The surface covered by this nanobody was a largely helical patch on a SnoaL-like domain-containing protein, mixing charged and hydrophobic side chains and bordered by a loop. All structures and outcomes described here came from computational assessment of the interface, with nothing measured in the laboratory.

Target sequence: MVDDQVSRNLKGMDDLDFTGWNRADWDGVFAHHHTDDVLVDWKGQPPTRGVREHIDAMKAYVASVGGTPPQITSHPIAFGSGEWTCVIGEFEGGGRMVTVAKWHDGAIAEEYIWA

Starting nanobody: QVQLVESGGGLVQPGGSLRLSCAASGFDFKYHFMNWVRQPPGKGLEWVSDIGPSLGIKTYVDSVEGRFTIIRDNDKKMVYLQMTSLKTEDTAVYYCAKDDYTLRRDRLDHEGQGTQVTVSS

Predicted complex (target, then binder):
């Protein structure tokens, strides 16, 4: 039985990854799914505070890997509990990313990324 | 070019059922949200339902929740809307659409000609 809150948040992850990230829609869909003051802790990188700082870090990363976001092709594992979600994303060409997110009112307030 | 072709509409009595179909081509279907929107007589477009590309999460406007079911078939590049317990207020031209997710529903558009659903009281 899936919690309605968890379902809404997982839909948000689906849209964030497939519409926001894959299309580099930084100021539109990508920004929309984060709170203004989101904490992002990409393990092995300095954490960021704020959606603008997060977007700037993601743009810098995308530039460092050739200018096109690594494309997410599927979410083989996804679940949630309360205001939290945990998703594994698979990239085109291989590789995986784990995202643990805490949501507030339908937007990510805290994001923890292992890639 | 993107093509979305709707079918399955018709005239039904209140309480009846219909299944609408949408055949998609010209884009990488499995990576996009798919939506149903409708246009009641003399009114603008109204978002009805959507379904996500990867996780398959389905959402509905409150007025159809529990009565309509959105379904996608990525292999056949098809989206369906199974409608039951139809009401006269469901009368509209129904369209499928790609990528109209979240708070952008007020910027709805459509590619196809739609399929007419008429619920006669």
């Amino acid at each position: 039985m899936v919690d309605d809150q968890v379902s809404r948040n997982l839909k948000g992850m689906d849209d964030l990854d497939f519409t926001g990230w894959n299309r580099a829609d930084w100021d539109g869909v990508f920004a929309h799914h984060h709170t203004d003051d989101v904490l992002v802790d990409w393990k092995g990188q300095p954490p960021t505070r704020g959606v603008r700082e997060h977007i700037d870090a993601m743009k810098a990363y995308v530039a460092s890997v050739g200018g096109t976001p690594p494309q997410i092709t599927s979410h083989p594992i996804a679940f949630g509990s309360g205001e939290w979600t945990c998703v594994i994303g698979e990239f085109e060409g291989g590789g995986r990313m784990v995202t643990v997110a805490k949501w507030h009112d339908g937007a990510i307030a805290e994001e923890y990324i292992w890639a | 070019q993107v093509q979305l072709v709707e079918s399955g509409g018709g005239l039904v009595q209140p309480g009846g059922s219909l299944r609408l179909s949408c055949a998609a081509s010209g884009f990488d279907f499995k990576y996009h949200f798919m939506n149903w929107v409708r246009q009641p007589p003399g009114k603008g477009l109204e978002w009805v339902s959507d379904i996500g590309p990867s996780l398959g999460i389905k959402t509905y406007v409150d007025s159809v929740e529990g009565r309509f079911t959105i379904i996608r078939d990525n292999d056949k590049k098809m989206v369906y809307l199974q409608m039951t317990s139809l009401k006269t207020e469901d009368t509209a031209v129904y369209y499928c659409a790609k990528d109209d997710y979240t708070l952008r529903r007020d910027r709805l558009d459509h590619e196809g000609q739609g399929t007419q659903v008429t619920v006669s009281s």

Residues were numbered sequentially along each chain, without an antibody numbering scheme. The target's helices presented Leu10, Lys11, Asp14, Asp15, Phe18 and Arg23, its loop added Thr73 to His75, and a strand supplied Ala78. Each mutant was made from, and compared with, the best design so far, called the baseline. All changes were in the binder.

## Mutant 1: positions 33, 54 and 99

The combination p.Phe33His/p.Ser54Lys/p.Asp99Tyr ranked far worse than the starting design and could not be placed reliably on the target. Originally, binder Phe33 lay against target Lys11, Asp14 and Asp15, Ser54 hydrogen-bonded to target Asp14 and His75, and Asp99 formed a salt bridge with target Arg23. Disturbing any of these could have caused the drop.

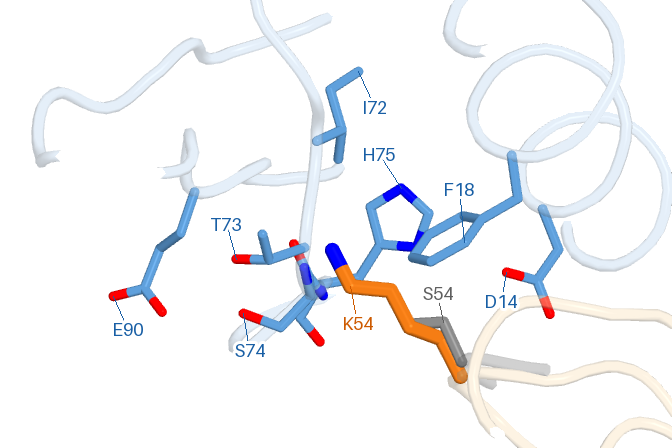
p.Ser54Lys overlaid on the baseline pose near target Asp14, Phe18 and His75, with the old side chain gray, the new one orange and target residues blue. These views use one predicted model apiece and draw its polar contacts as dashes; the text counts only contacts that most of the models share.

## Mutant 2: positions 52 and 101

With p.Gly52Ser/p.Tyr101Gly, the design ranked far better and became the baseline. Binder Gly52 had only grazed target Asp14, whereas serine, with its small hydroxyl-bearing side chain, packed against it and made a hydrogen bond. Binder Tyr101 had rested on target Lys11 and Asp15, while glycine made little contact. Removing the ring may have let the binder settle differently, since its Tyr31 gained a backbone hydrogen bond to target Arg23.

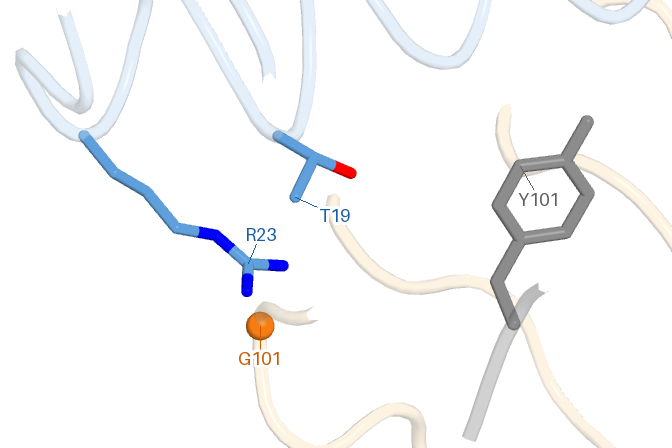
p.Tyr101Gly near target Thr19 and Arg23, with the old binder overlaid on the new pose.

## Mutant 3: positions 53 and 59

The pair p.Pro53Asn/p.Thr59Gln was predicted to be very harmful, and no dependable pose emerged. Binder Pro53 had sat against target Asp14 and Phe18, and Thr59 had hydrogen-bonded to target Lys11. Losing proline's rigid, nonpolar ring was a plausible cause, though the longer glutamine could also have mattered.

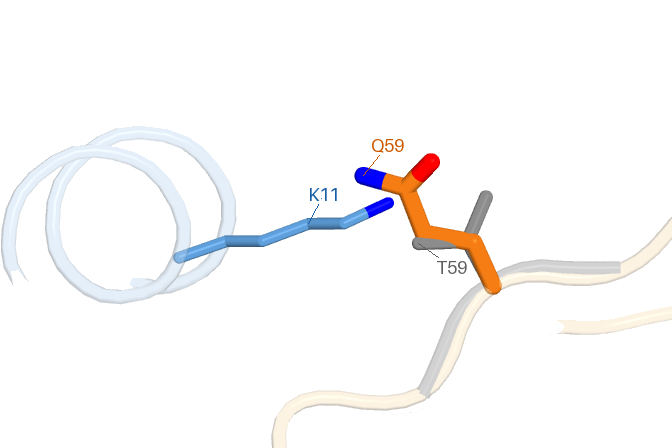
p.Thr59Gln beside target Lys11, overlaid on the baseline pose.

## Mutant 4: positions 31 and 99

Introducing p.Tyr31Leu/p.Asp99Arg made the design rank worse. Leucine kept the tyrosine's packing against target Phe18 and Thr73 but lost its contacts with target Asn22 and Arg23. At binder position 99, the salt bridge to target Arg23 gave way to a backbone hydrogen bond, and bringing two arginines together was probably unfavorable.

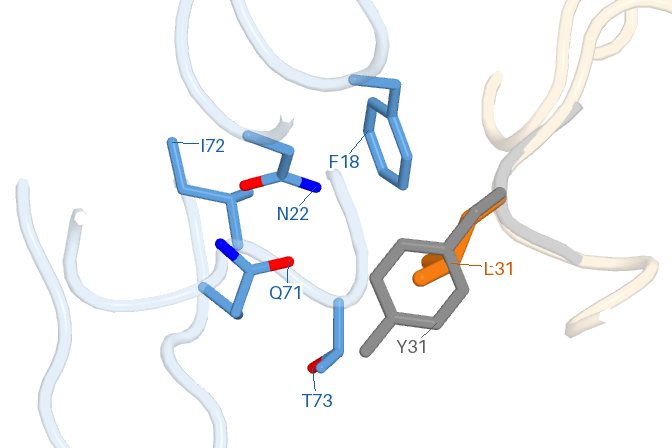
p.Tyr31Leu among target Phe18, Asn22 and Thr73.

## Mutant 5: positions 32, 33 and 101

The mutant p.His32Tyr/p.Phe33Tyr/p.Gly101Phe ranked far worse, with its placement left uncertain. In the baseline, binder His32 hydrogen-bonded to target Arg23, Phe33 covered target Lys11 and Asp15, and Gly101 hardly reached the surface. Every change added bulk, which suggested crowding without showing where.

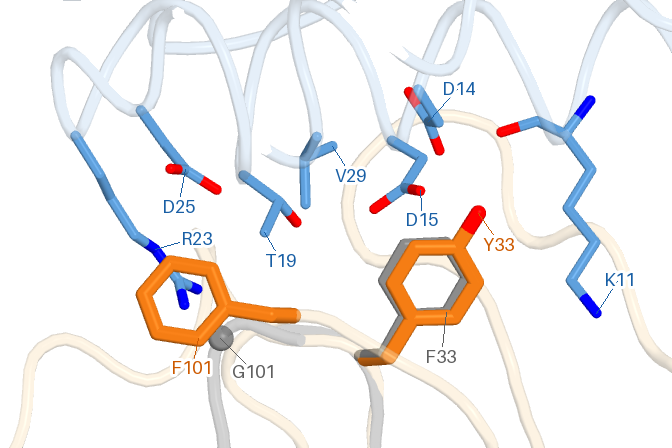
p.Phe33Tyr/p.Gly101Phe overlaid on the baseline pose near target Lys11, Asp15 and Arg23.

## Mutant 6: position 101

On its own, p.Gly101Tyr was predicted to bind more weakly. The restored tyrosine touched target Lys11, but binder Tyr31 lost its backbone hydrogen bond to target Arg23. This reversal isolated half of mutant 2 and showed that glycine was preferred despite making less contact itself. The loss was smaller than the earlier gain, hinting that binder Ser52 had also helped.

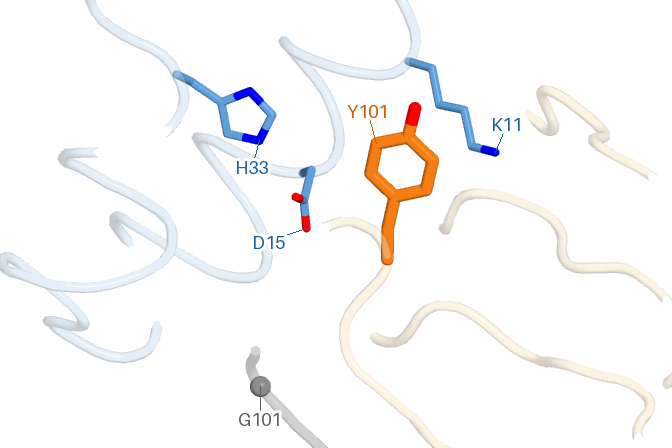
p.Gly101Tyr near target Lys11, Asp15 and His33, with the old binder overlaid on the new pose.

## Mutant 7: positions 54, 57 and 101

Together, p.Ser54His/p.Ile57Asp/p.Gly101Trp ranked far worse and yielded no trustworthy complex. Binder Ser54 had fitted among target Asp14, Phe18, Ser74 and His75, while Ile57 had leaned on target Leu10 and Lys11. Histidine may have been too large, aspartate too polar beside a leucine, or tryptophan too bulky where glycine had been preferred.

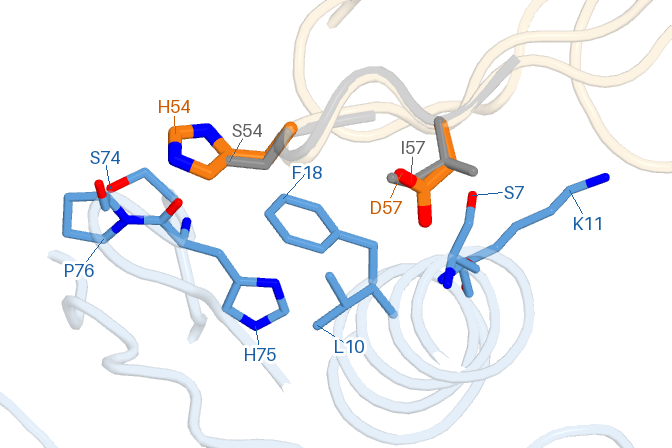
p.Ser54His/p.Ile57Asp overlaid on the baseline pose near target Leu10, Lys11, Phe18 and His75.

## Mutant 8: positions 33, 55 and 103

The changes p.Phe33Asp/p.Leu55Asn/p.Leu103Asp were predicted to be strongly harmful, leaving the binding mode unresolved. Each made a hydrophobic contact residue polar. Besides the contacts of binder Phe33, Leu55 had nestled against target Leu10, Asp14, His75 and Ala78, and Leu103 against target Val29 and the target's own His32. Giving up so much nonpolar packing was the likely cost.

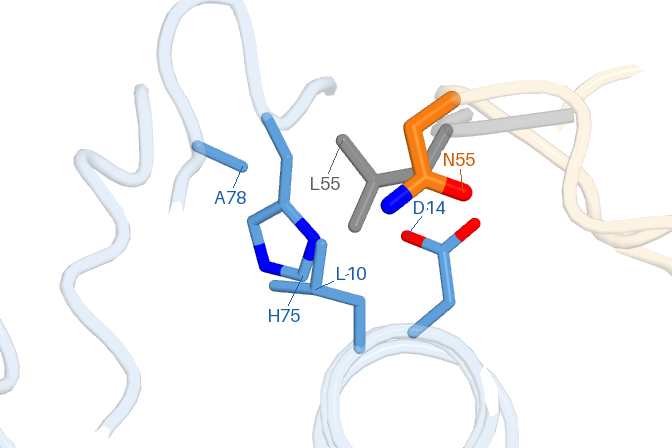
p.Leu55Asn overlaid on the baseline pose among target Leu10, Asp14, His75 and Ala78.

## Mutant 9: positions 55 and 100

After p.Leu55Tyr/p.Asp100Glu, the design ranked far worse and had no reliable pose. Binder Asp100 had only brushed target Arg23, so suspicion fell more on position 55, where tyrosine might not have fitted the leucine's niche by target Leu10 and Ala78. Neither change was tested alone.

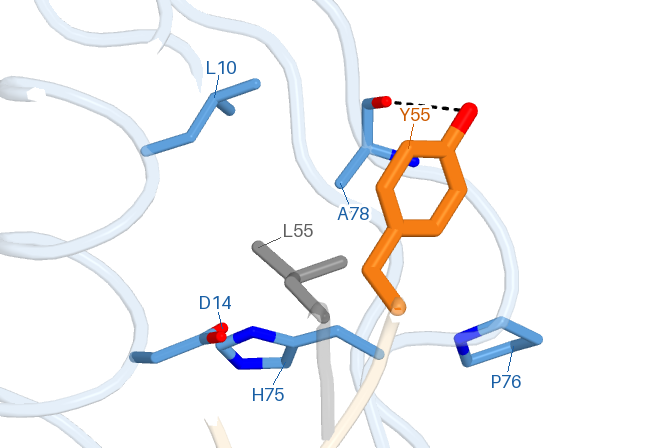
p.Leu55Tyr near target Leu10, Asp14, His75 and Ala78.

## Mutant 10: position 33

The single change p.Phe33Glu was predicted to be severely harmful, and the binder's position became uncertain. The ring had spanned the oppositely charged target residues Lys11 and Asp15. Glutamate could in principle have paired with the lysine, but lost packing and repulsion from the aspartate probably outweighed that attraction.

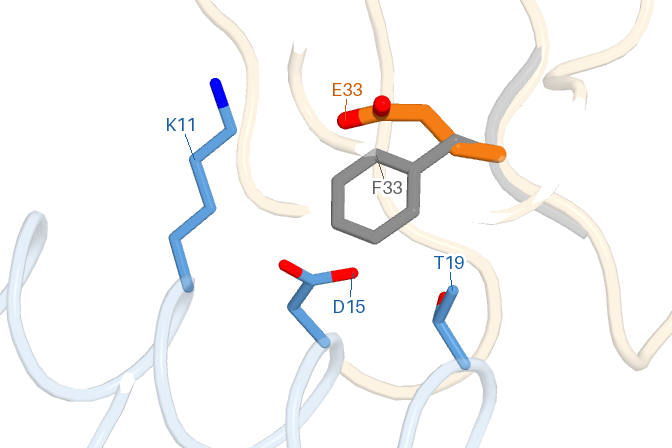
p.Phe33Glu overlaid on the baseline pose beside target Lys11, Asp15 and Thr19.

## Mutant 11: positions 31, 53 and 101

Combining p.Tyr31Trp/p.Pro53His/p.Gly101Gln gave a design that ranked far worse, without a convincing fit to the target. Binder Tyr31 and Pro53 had both pressed against target Phe18, where larger rings may have lacked room. Glutamine also put a side chain back at position 101, so the cause remained ambiguous.

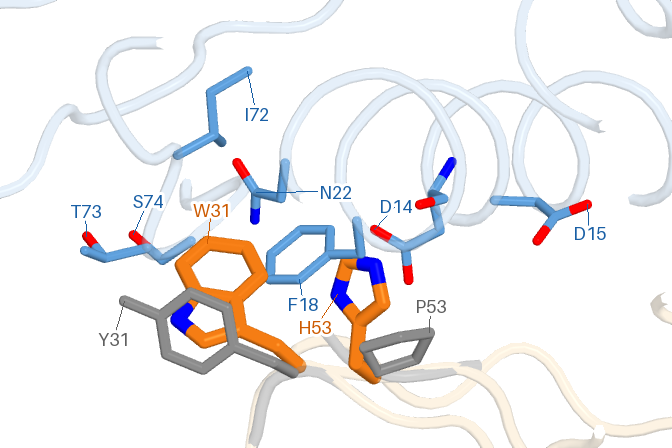
p.Tyr31Trp/p.Pro53His overlaid on the baseline pose near target Asp14, Phe18 and Thr73.

## Mutant 12: positions 31, 55 and 99

For p.Tyr31Thr/p.Leu55His/p.Asp99Glu, binding was predicted to be much weaker, and no pose could be trusted. Threonine removed the ring that had met target Phe18 and Thr73, and histidine brought polarity toward target Leu10 and Ala78. Glutamate kept the charge that paired with target Arg23 but lengthened its reach. Any of the three might have been responsible.

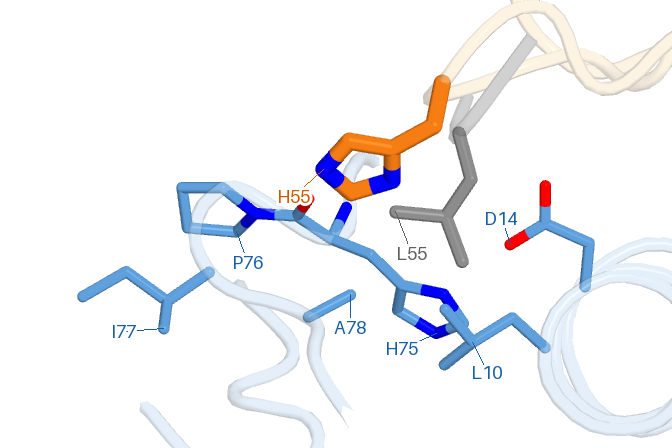
p.Leu55His near target Leu10, Asp14, His75 and Ala78.

## Mutant 13: positions 32 and 103

The pair p.His32Tyr/p.Leu103Pro was predicted to be harmless, ranking about level with the baseline, and was not carried forward. Binder Tyr32 lay against target Arg23 instead of hydrogen-bonding to it, and Tyr31 lost its backbone bond to that arginine. Proline kept contact with target His32 but not Val29. The lost contacts appeared dispensable, or were offset by the new packing.

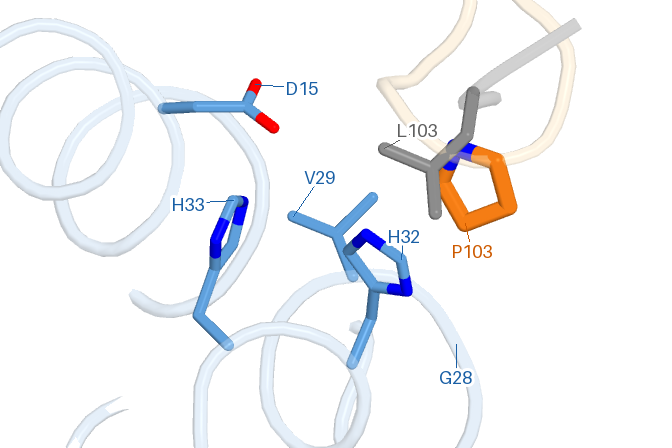
p.Leu103Pro near target Val29, His32 and His33.

## Mutant 14: position 52

Alone, p.Ser52His ranked far worse, and the complex could not be modelled with confidence. Serine had hydrogen-bonded to target Asp14 at a site that had also accommodated glycine. An imidazole ring was probably too large for that space.

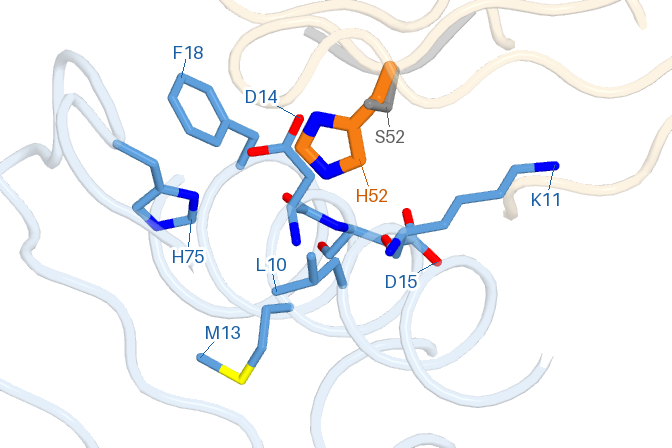
p.Ser52His overlaid on the baseline pose near target Lys11, Asp14 and Phe18.

## Mutant 15: positions 32, 58 and 59

With p.His32Tyr/p.Lys58Thr/p.Thr59Glu, the design ranked better, and all three changes entered the baseline. Binder Glu59 made a salt bridge with target Lys11 where threonine had offered a hydrogen bond. Tyr32 repeated the exchange of contacts at target Arg23 seen in mutant 13, and position 58 had no consistent contact before or after. The new charge pair was the likeliest explanation, although it was never isolated.

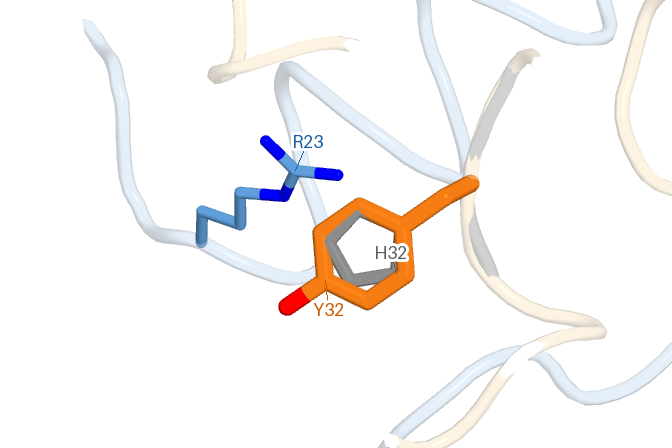
p.His32Tyr beside target Arg23.

## Mutant 16: position 102

The change p.Thr102Gly was predicted to be helpful and was kept. Threonine had made no lasting contact, and glycine only skimmed target Asp15, Thr19 and Arg23. The neighboring binder Leu103, however, now packed against target Lys11 and Asp15. Glycine's backbone freedom presumably let the loop reposition that leucine.

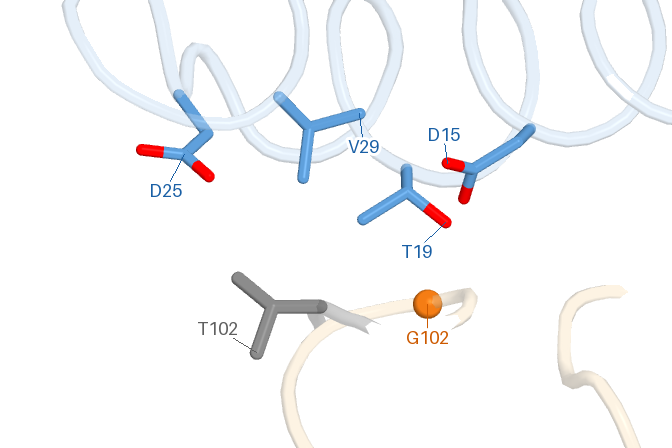
p.Thr102Gly near target Asp15, Thr19, Asp25 and Val29.

## The resulting design and the target's preferences

Mutant 16 was the best overall, ranking far better than the start with a confidently predicted interface. It carried p.His32Tyr/p.Gly52Ser/p.Lys58Thr/p.Thr59Glu/p.Tyr101Gly/p.Thr102Gly.

Final nanobody: QVQLVESGGGLVQPGGSLRLSCAASGFDFKYYFMNWVRQPPGKGLEWVSDISPSLGITEYVDSVEGRFTIIRDNDKKMVYLQMTSLKTEDTAVYYCAKDDGGLRRDRLDHEGQGTQVTVSS

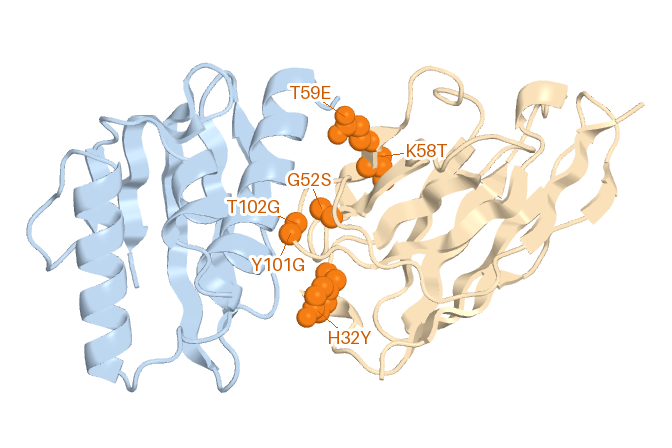
The whole final complex, with the target pale blue, the binder pale orange and side chains that differ from the start as orange spheres.

The predictions favored acidic residues facing the target's positive charges: binder Asp50 and Glu59 at target Lys11, and binder Asp99 at target Arg23. Binder Arg105 lay near target Lys11, a possible repulsion that went untested. Around target Asp14, they favored small hydrogen-bonding residues at binder positions 52 and 54. Packing came from the binder's aromatic Tyr31, Tyr32 and Phe33 and its nonpolar Pro53, Leu55, Ile57 and Leu103, with glycines preferred at 101 and 102.

The clearest things to avoid, judging from single changes, were an acid at binder position 33 and a bulky ring at 52 or 101. Less directly, the combined mutants argued against polar or larger residues at 53 and 55, bulk at 54, an acid at 57 and a positive charge at 99.